A tyrosine on a target loop was the landmark of this site, with several binder residues gathered around it, between an exposed strand edge and a hydrophobic patch. The target was late blight resistance protein homolog R1A-3 from Solanaceae, possibly just one domain of it, and the design was an 87-residue minibinder.

Target sequence: MIFSIAGLQSLEYLELRDPDFNHYGEWCLGDITFLKLRELKLVNLGISRWDASEESFPQLETLVIKKPWFLEEIPLSFADIPTLKQIKLIFTPFCRNEYLVASAARIKKEVEENEGRDRIDLIIIEDGLGNIQKL

Starting binder: MKSRFIQTDDGILAVSKAKLSDGSFIELTNEFFYNESSGSLRSILKLPRIKGSSLNLEDFREILEVVSEEARIALELFSEMRKKRKQ

The binder's fourth strand paired with the target from Glu12 to Arg17, the following loop folded around target Tyr24, and a helix lay across target Leu8, Trp27, Ile32 and Phe34. All structures and binding effects here were computed, not measured, and may be mistaken. Each mutant carried replacements in the binder and was compared with the reference, meaning the best design up to that point.

The first mutant changed leucine 41 to methionine. This strand leucine packed on target Ser10 and Leu11 and made a backbone hydrogen bond with Glu12. Of the two, the reference was the better predicted binder. Methionine kept Leu11 and the hydrogen bond but lost Ser10, suggesting that branched leucine fitted more snugly.

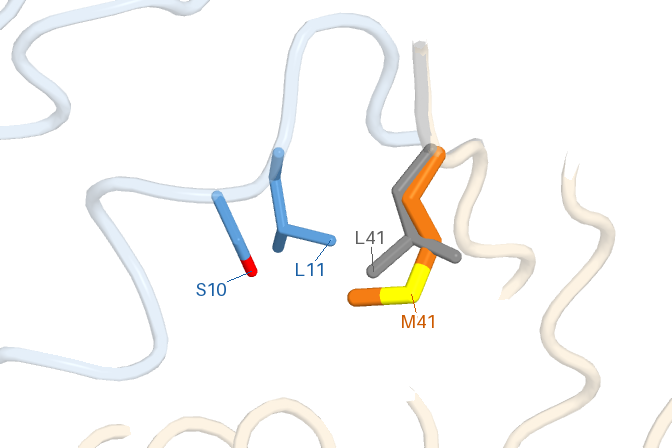
Leucine 41 to methionine beside target Ser10 and Leu11, with the old side chain gray, the new one orange and target residues blue. The close-ups each come from a single predicted structure, whose polar contacts are dashed; the text goes by what most predictions agree on, which may be fewer bonds.

Next came serine 54 to asparagine, at a loop position resting on target Tyr24. Predicted affinity was essentially unaltered. Asparagine found no steady contact. Binder Arg49 gained a salt bridge to target Asp20 while binder Ile50 lost its hydrogen bond to Asn22, perhaps an even trade.

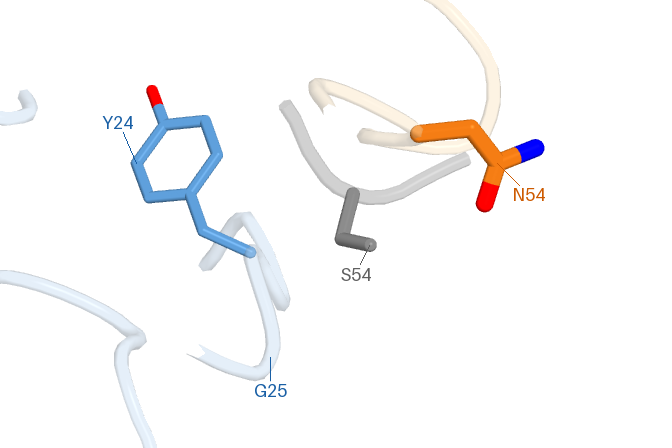
Serine 54 to asparagine, with target Tyr24 and Gly25.

Leucine 47 to glutamate altered a loop residue that packed on target Tyr24 and bonded backbone to backbone with Arg17. This mutant was predicted to bind far less tightly than the reference. No reliable complex emerged. A carboxylate probably suited neither the aromatic ring nor the target's nearby Asp18 and Asp20.

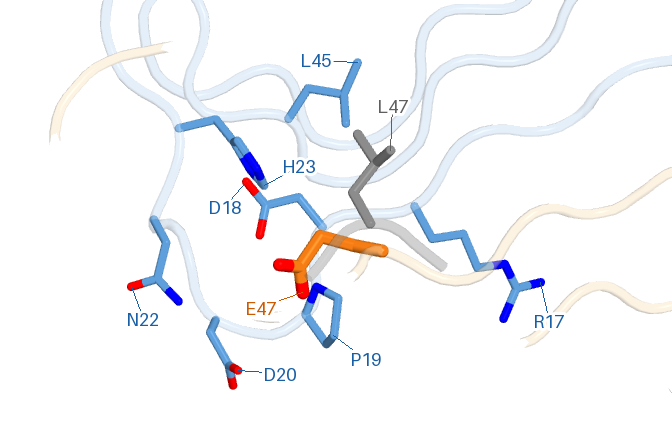
Leucine 47 to glutamate, with the target loop around Asp18 and Asp20.

Leucine 41 to aspartate returned to the contact with target Ser10 and Leu11. Modelled association deteriorated sharply, and the binder could not be placed with confidence. Putting a charge against Leu11 would presumably cost water contacts as well as hydrophobic packing.

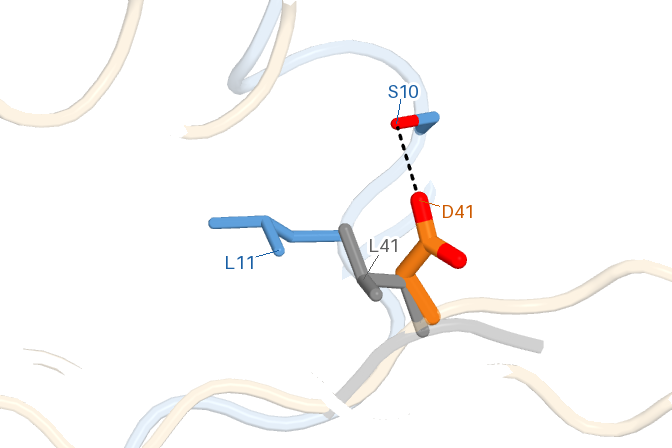
Leucine 41 to aspartate, with target Ser10 and Leu11.

One mutant combined leucine 41 to glutamate with isoleucine 44 to phenylalanine, the isoleucine having packed on target Glu15 and Arg17. The complex was expected to form far less readily. Again there was no dependable structure. The aspartate result cast suspicion on the acid, but phenylalanine's share was unknown.

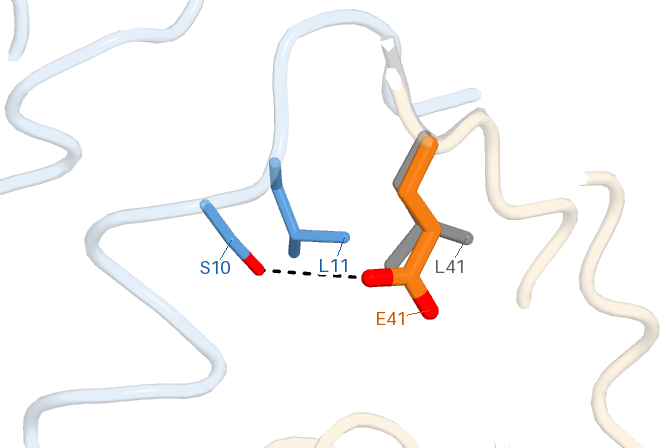
Leucine 41 to glutamate, with target Ser10 and Leu11.

Serine 40 to lysine was paired with arginine 61 to tyrosine. The strand serine touched target Glu12, while the helix arginine packed on Phe3 and Ile32 and formed a salt bridge with Asp31. The reference was predicted to be the better binder. Lysine merely packed on Glu12, and tyrosine kept only Ile32. The lost salt bridge was a plausible cause, though neither replacement was tried alone.

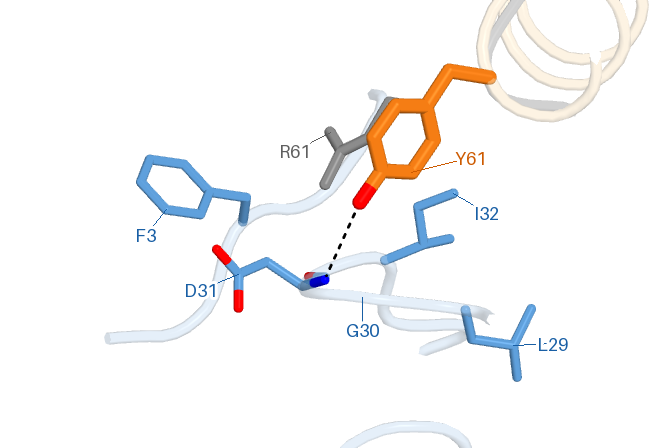
Arginine 61 to tyrosine, with target Phe3, Asp31 and Ile32.

Serine 68 to glycine removed a helix side chain that packed on target Ile5 and Leu8 and hydrogen-bonded to the Gly7 backbone. Predicted affinity improved, and this mutant became the reference. Glycine only grazed those three residues, so new contacts did not explain the gain. Possibly the helix settled better with nothing in the way.

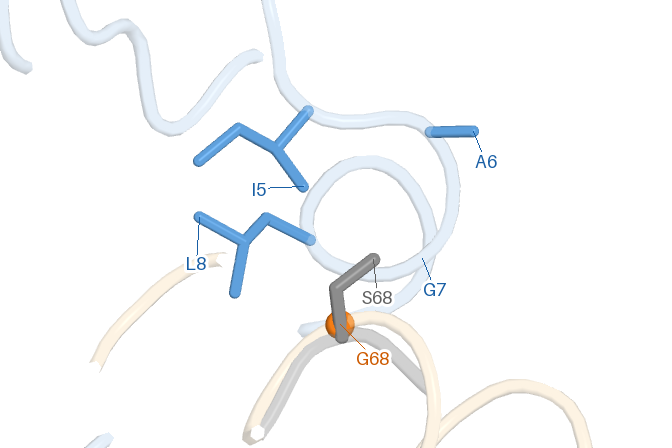
Serine 68 to glycine, with target Ile5 through Leu8.

Serine 53 to threonine changed a loop residue that scarcely reached target His23. The mutant was predicted to bind about as tightly as the reference, which stayed. Threonine brushed His23, Tyr24 and Gly25, and binder Arg49 bridged to target Asp20, apparently to little effect.

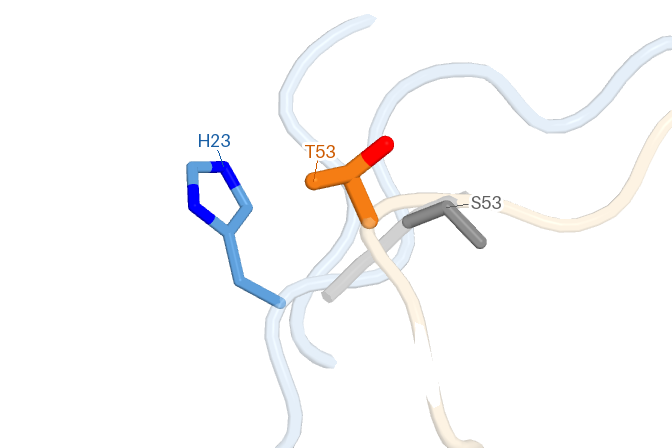
Serine 53 to threonine, with target His23.

Serine 54 to histidine revisited the neighboring position, which in this reference packed on target Gly25. Modelled association seemed to hold. Like asparagine, histidine made no lasting contact, suggesting that this side chain contributed little.

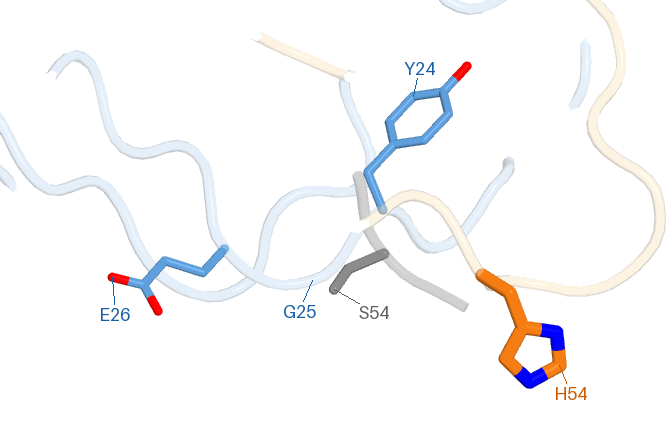
Serine 54 to histidine, with target Tyr24, Gly25 and Glu26.

Phenylalanine 60 to leucine came with glycine 68 to methionine. On the helix, the phenylalanine packed on target Trp27 and the glycine skimmed Ile5, Gly7 and Leu8. The complex was expected to form much less readily. Leucine kept Trp27 and methionine reached Leu8 and Phe34, but binder Glu65 and Val67 lost target Ile5 and Leu8, respectively. Methionine may have propped the helix away, although the smaller residue at 60 could also have hurt.

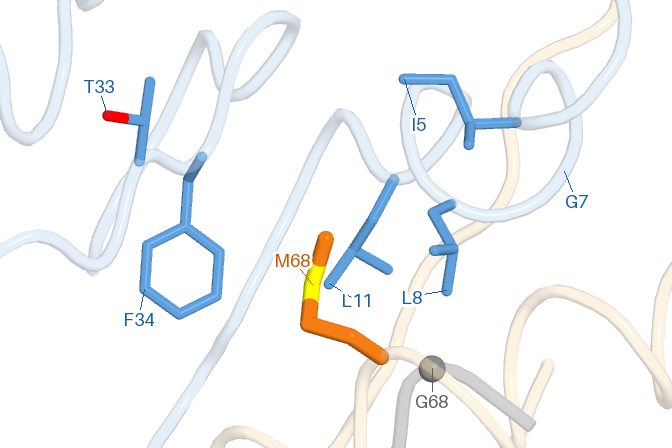
Glycine 68 to methionine, with target Ile5, Leu8 and Phe34.

Arginine 42 to asparagine shortened a strand residue lying on target Tyr13. Neither design was clearly the better predicted binder, so the reference stayed. Asparagine still packed on Tyr13, binder Asn35 and Ser38 gained hydrogen bonds to target Glu12, and binder Leu41 gained one to Ser10. Arginine's charge appeared dispensable.

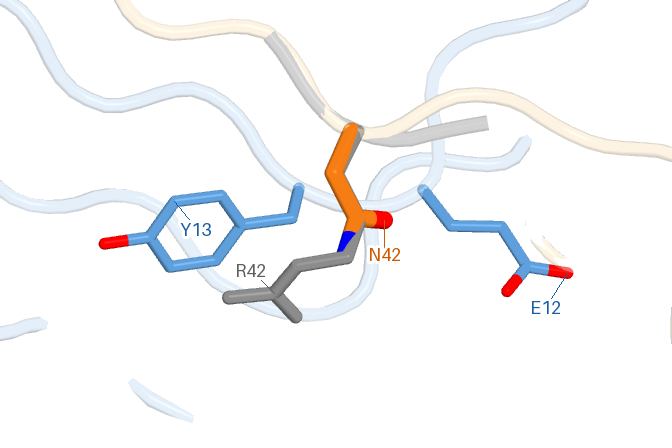
Arginine 42 to asparagine, with target Glu12 and Tyr13.

Leucine 64 to glutamine changed the helix residue packed on target Ile32 and Phe34. Predicted affinity was compromised. Glutamine kept Ile32 and hydrogen-bonded to Trp27 but gave up Phe34, and binder Glu65 lost target Ile5. One polar bond probably could not repay the lost hydrophobic packing.

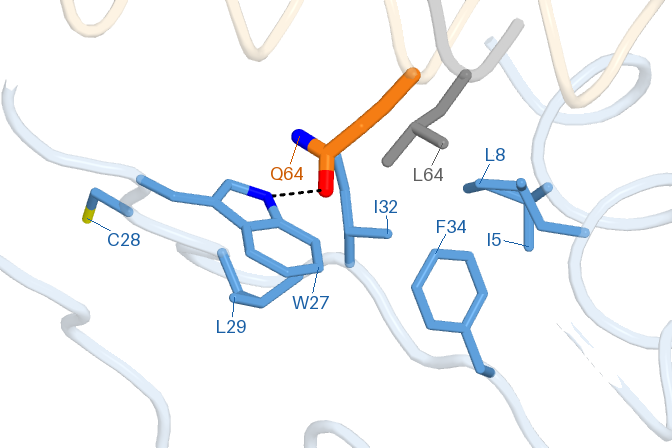
Leucine 64 to glutamine, with target Trp27, Ile32 and Phe34.

Arginine 42 to threonine was another replacement against target Tyr13. This mutant was predicted to bind less tightly than the reference. Threonine kept that contact, binder Ser40 also reached Tyr13, and binder Arg49 bridged to target Asp20. The contacts did not explain why threonine fared worse than asparagine.

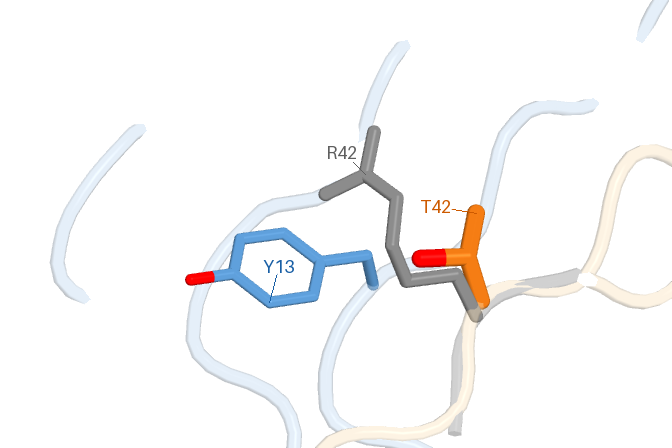
Arginine 42 to threonine, with target Tyr13.

Leucine 57 to serine changed a helix residue packed on target Cys28. Modelled association improved, making this the new reference. Serine hydrogen-bonded to the backbone of target Glu26 and Cys28, while binder Ile50 and Phe60 gained packing on target Asn22 and Tyr24, respectively. A small hydroxyl likely satisfied exposed backbone groups that leucine could only cover.

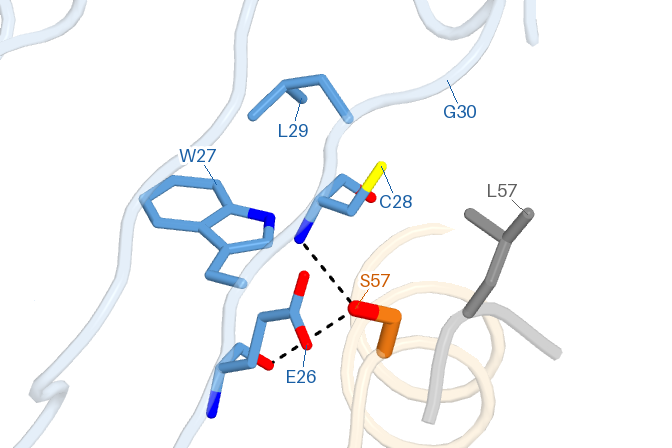
Leucine 57 to serine, with target Glu26 through Gly30.

Glutamate 65 to methionine replaced a helix residue touching target Ile5. The complex was expected to form about as readily, and the reference was kept. Methionine moved to target Met1, and binder Ile44 picked up Arg17. One peripheral contact seemed as good as another.

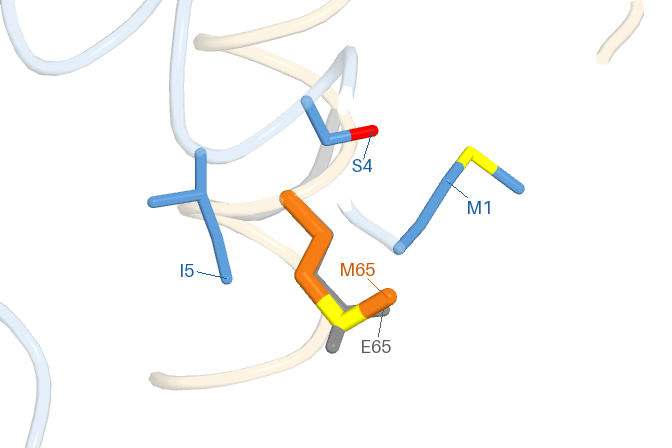
Glutamate 65 to methionine, with target Met1, Ser4 and Ile5.

Arginine 42 to threonine was then combined with glycine 68 to leucine. The arginine lay on target Tyr13, and the glycine just grazed Ile5, Gly7 and Leu8. The reference was by far the better predicted binder. Threonine kept Tyr13, leucine reached Phe34, and binder Leu41 added backbone bonds. However, binder Ser43, Ile50 and Leu64 lost target Leu11, Asn22 and Ile32, respectively. Threonine had already been unfavorable alone, and crowding at 68 plausibly added to the cost.

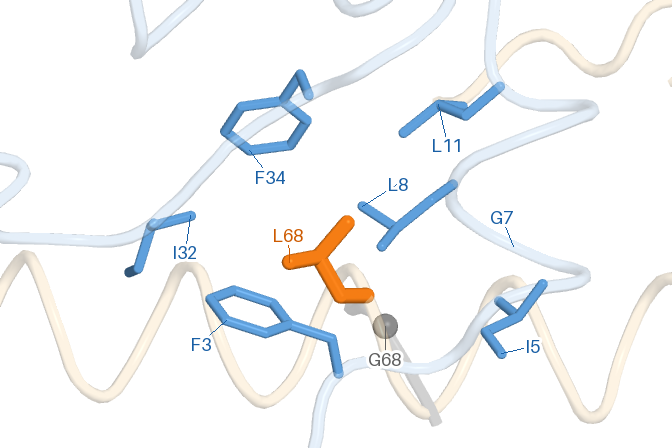
Glycine 68 to leucine, with target Leu8, Ile32 and Phe34.

Another mutant joined serine 40 to lysine with leucine 64 to glutamine. By now the serine hydrogen-bonded to target Glu12, and the leucine packed on Trp27, Ile32 and Phe34. Predicted affinity was severely compromised. Lysine only packed on Glu12 and glutamine only on Ile32. Despite small gains along the strand and loop, binder Glu65 and Val67 lost their target contacts. This fitted glutamine's earlier result, though lysine may have contributed.

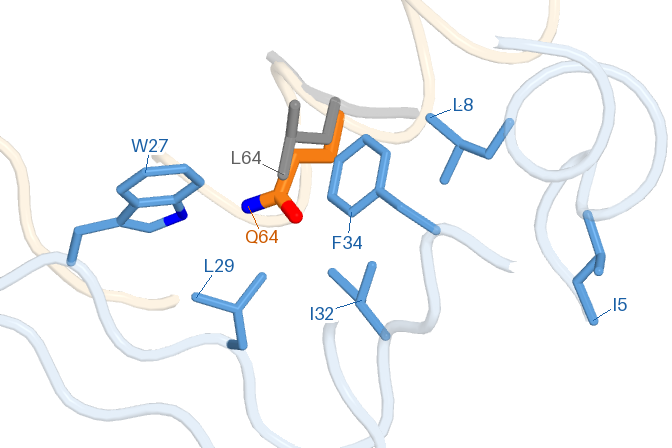
Leucine 64 to glutamine, with target Leu8, Trp27, Ile32 and Phe34.

Phenylalanine 32 to methionine accompanied glycine 68 to arginine. The phenylalanine, on the third strand, hardly met target Leu11, and the glycine sat lightly by Ile5, Gly7 and Leu8. The mutant was predicted to bind far less tightly. Methionine had no stable contact, arginine only brushed Leu8, and binder Ile50, Glu65 and Val67 lost packing on the target. Bulk at 68 was again a suspect, but was not isolated.

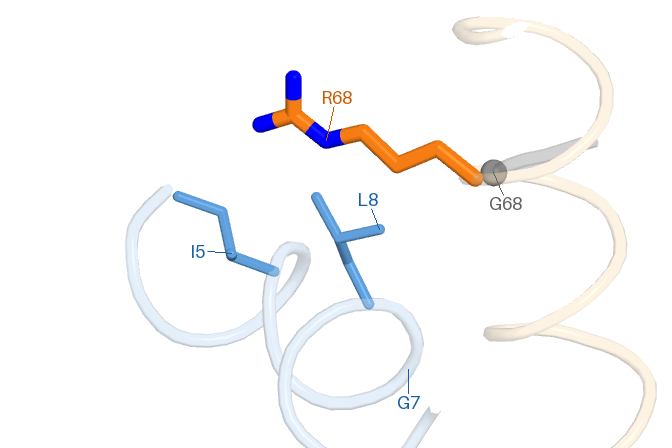
Glycine 68 to arginine, with target Ile5, Gly7 and Leu8.

Serine 40 to leucine was made together with leucine 55 to isoleucine. The serine hydrogen-bonded to target Glu12, and the loop leucine both packed on Tyr24 and bonded to its backbone. Modelled association improved, and the mutant became the reference. Leu40 spread across target Ser10, Glu12 and Lys36, while binder Asn35 and Ser38 took over hydrogen bonding to Glu12. Ile55 kept the packing without the backbone bond, and binder Ser54 and Ala71 lost their target contacts. Broader packing at 40 may have helped, but the two replacements could not be separated.

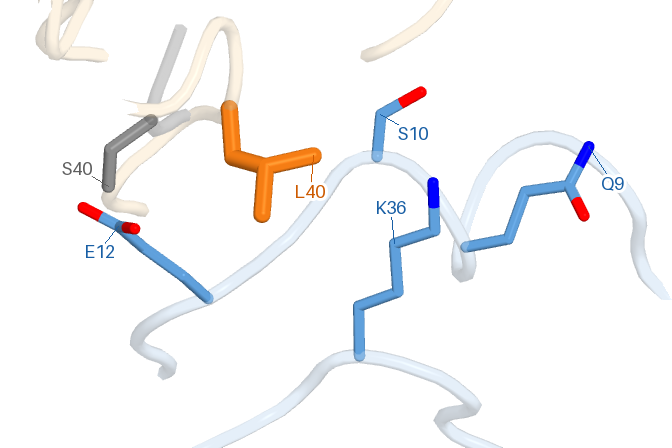
Serine 40 to leucine, with target Ser10, Glu12 and Lys36.

That mutant was the best overall, carrying Leu40, Ile55, Ser57 and Gly68. Its interface was modelled with confidence, and it was predicted to bind far better than the starting design.

Final binder: MKSRFIQTDDGILAVSKAKLSDGSFIELTNEFFYNESSGLLRSILKLPRIKGSSINSEDFREILEVVGEEARIALELFSEMRKKRKQ

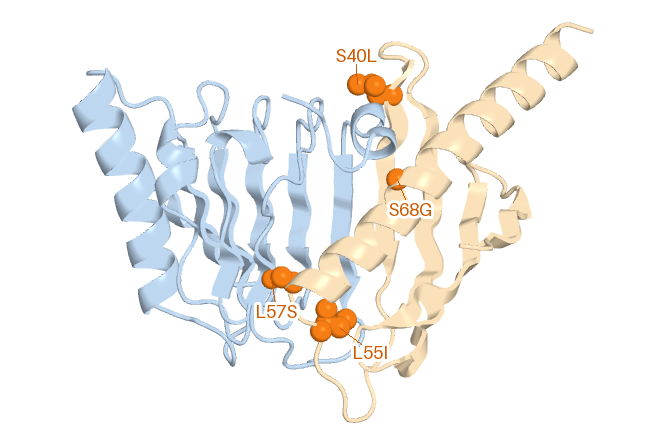
The final complex, with the target pale blue, the binder pale orange and the side chains that differ from the start as orange spheres.

Overall, the predictions favored a binder strand paired with the target from Ser10 to Arg17, with leucine at 41 against target Leu11. Around target Tyr24 they favored hydrophobic residues, notably binder Leu47, alongside Ile50, Ile55 and Phe60. The helix did best with serine at 57 to bond to the target backbone, leucine at 64 on target Ile32 and Phe34, and glycine at 68. Arginine at 61, facing target Asp31, and leucine at 40 had support only from double mutants. Binder positions 53, 54 and 65 tolerated the replacements tried. The predictions argued against acids at 41 or 47, methionine at 41, threonine at 42, glutamine at 64 and, less certainly, large side chains at 68.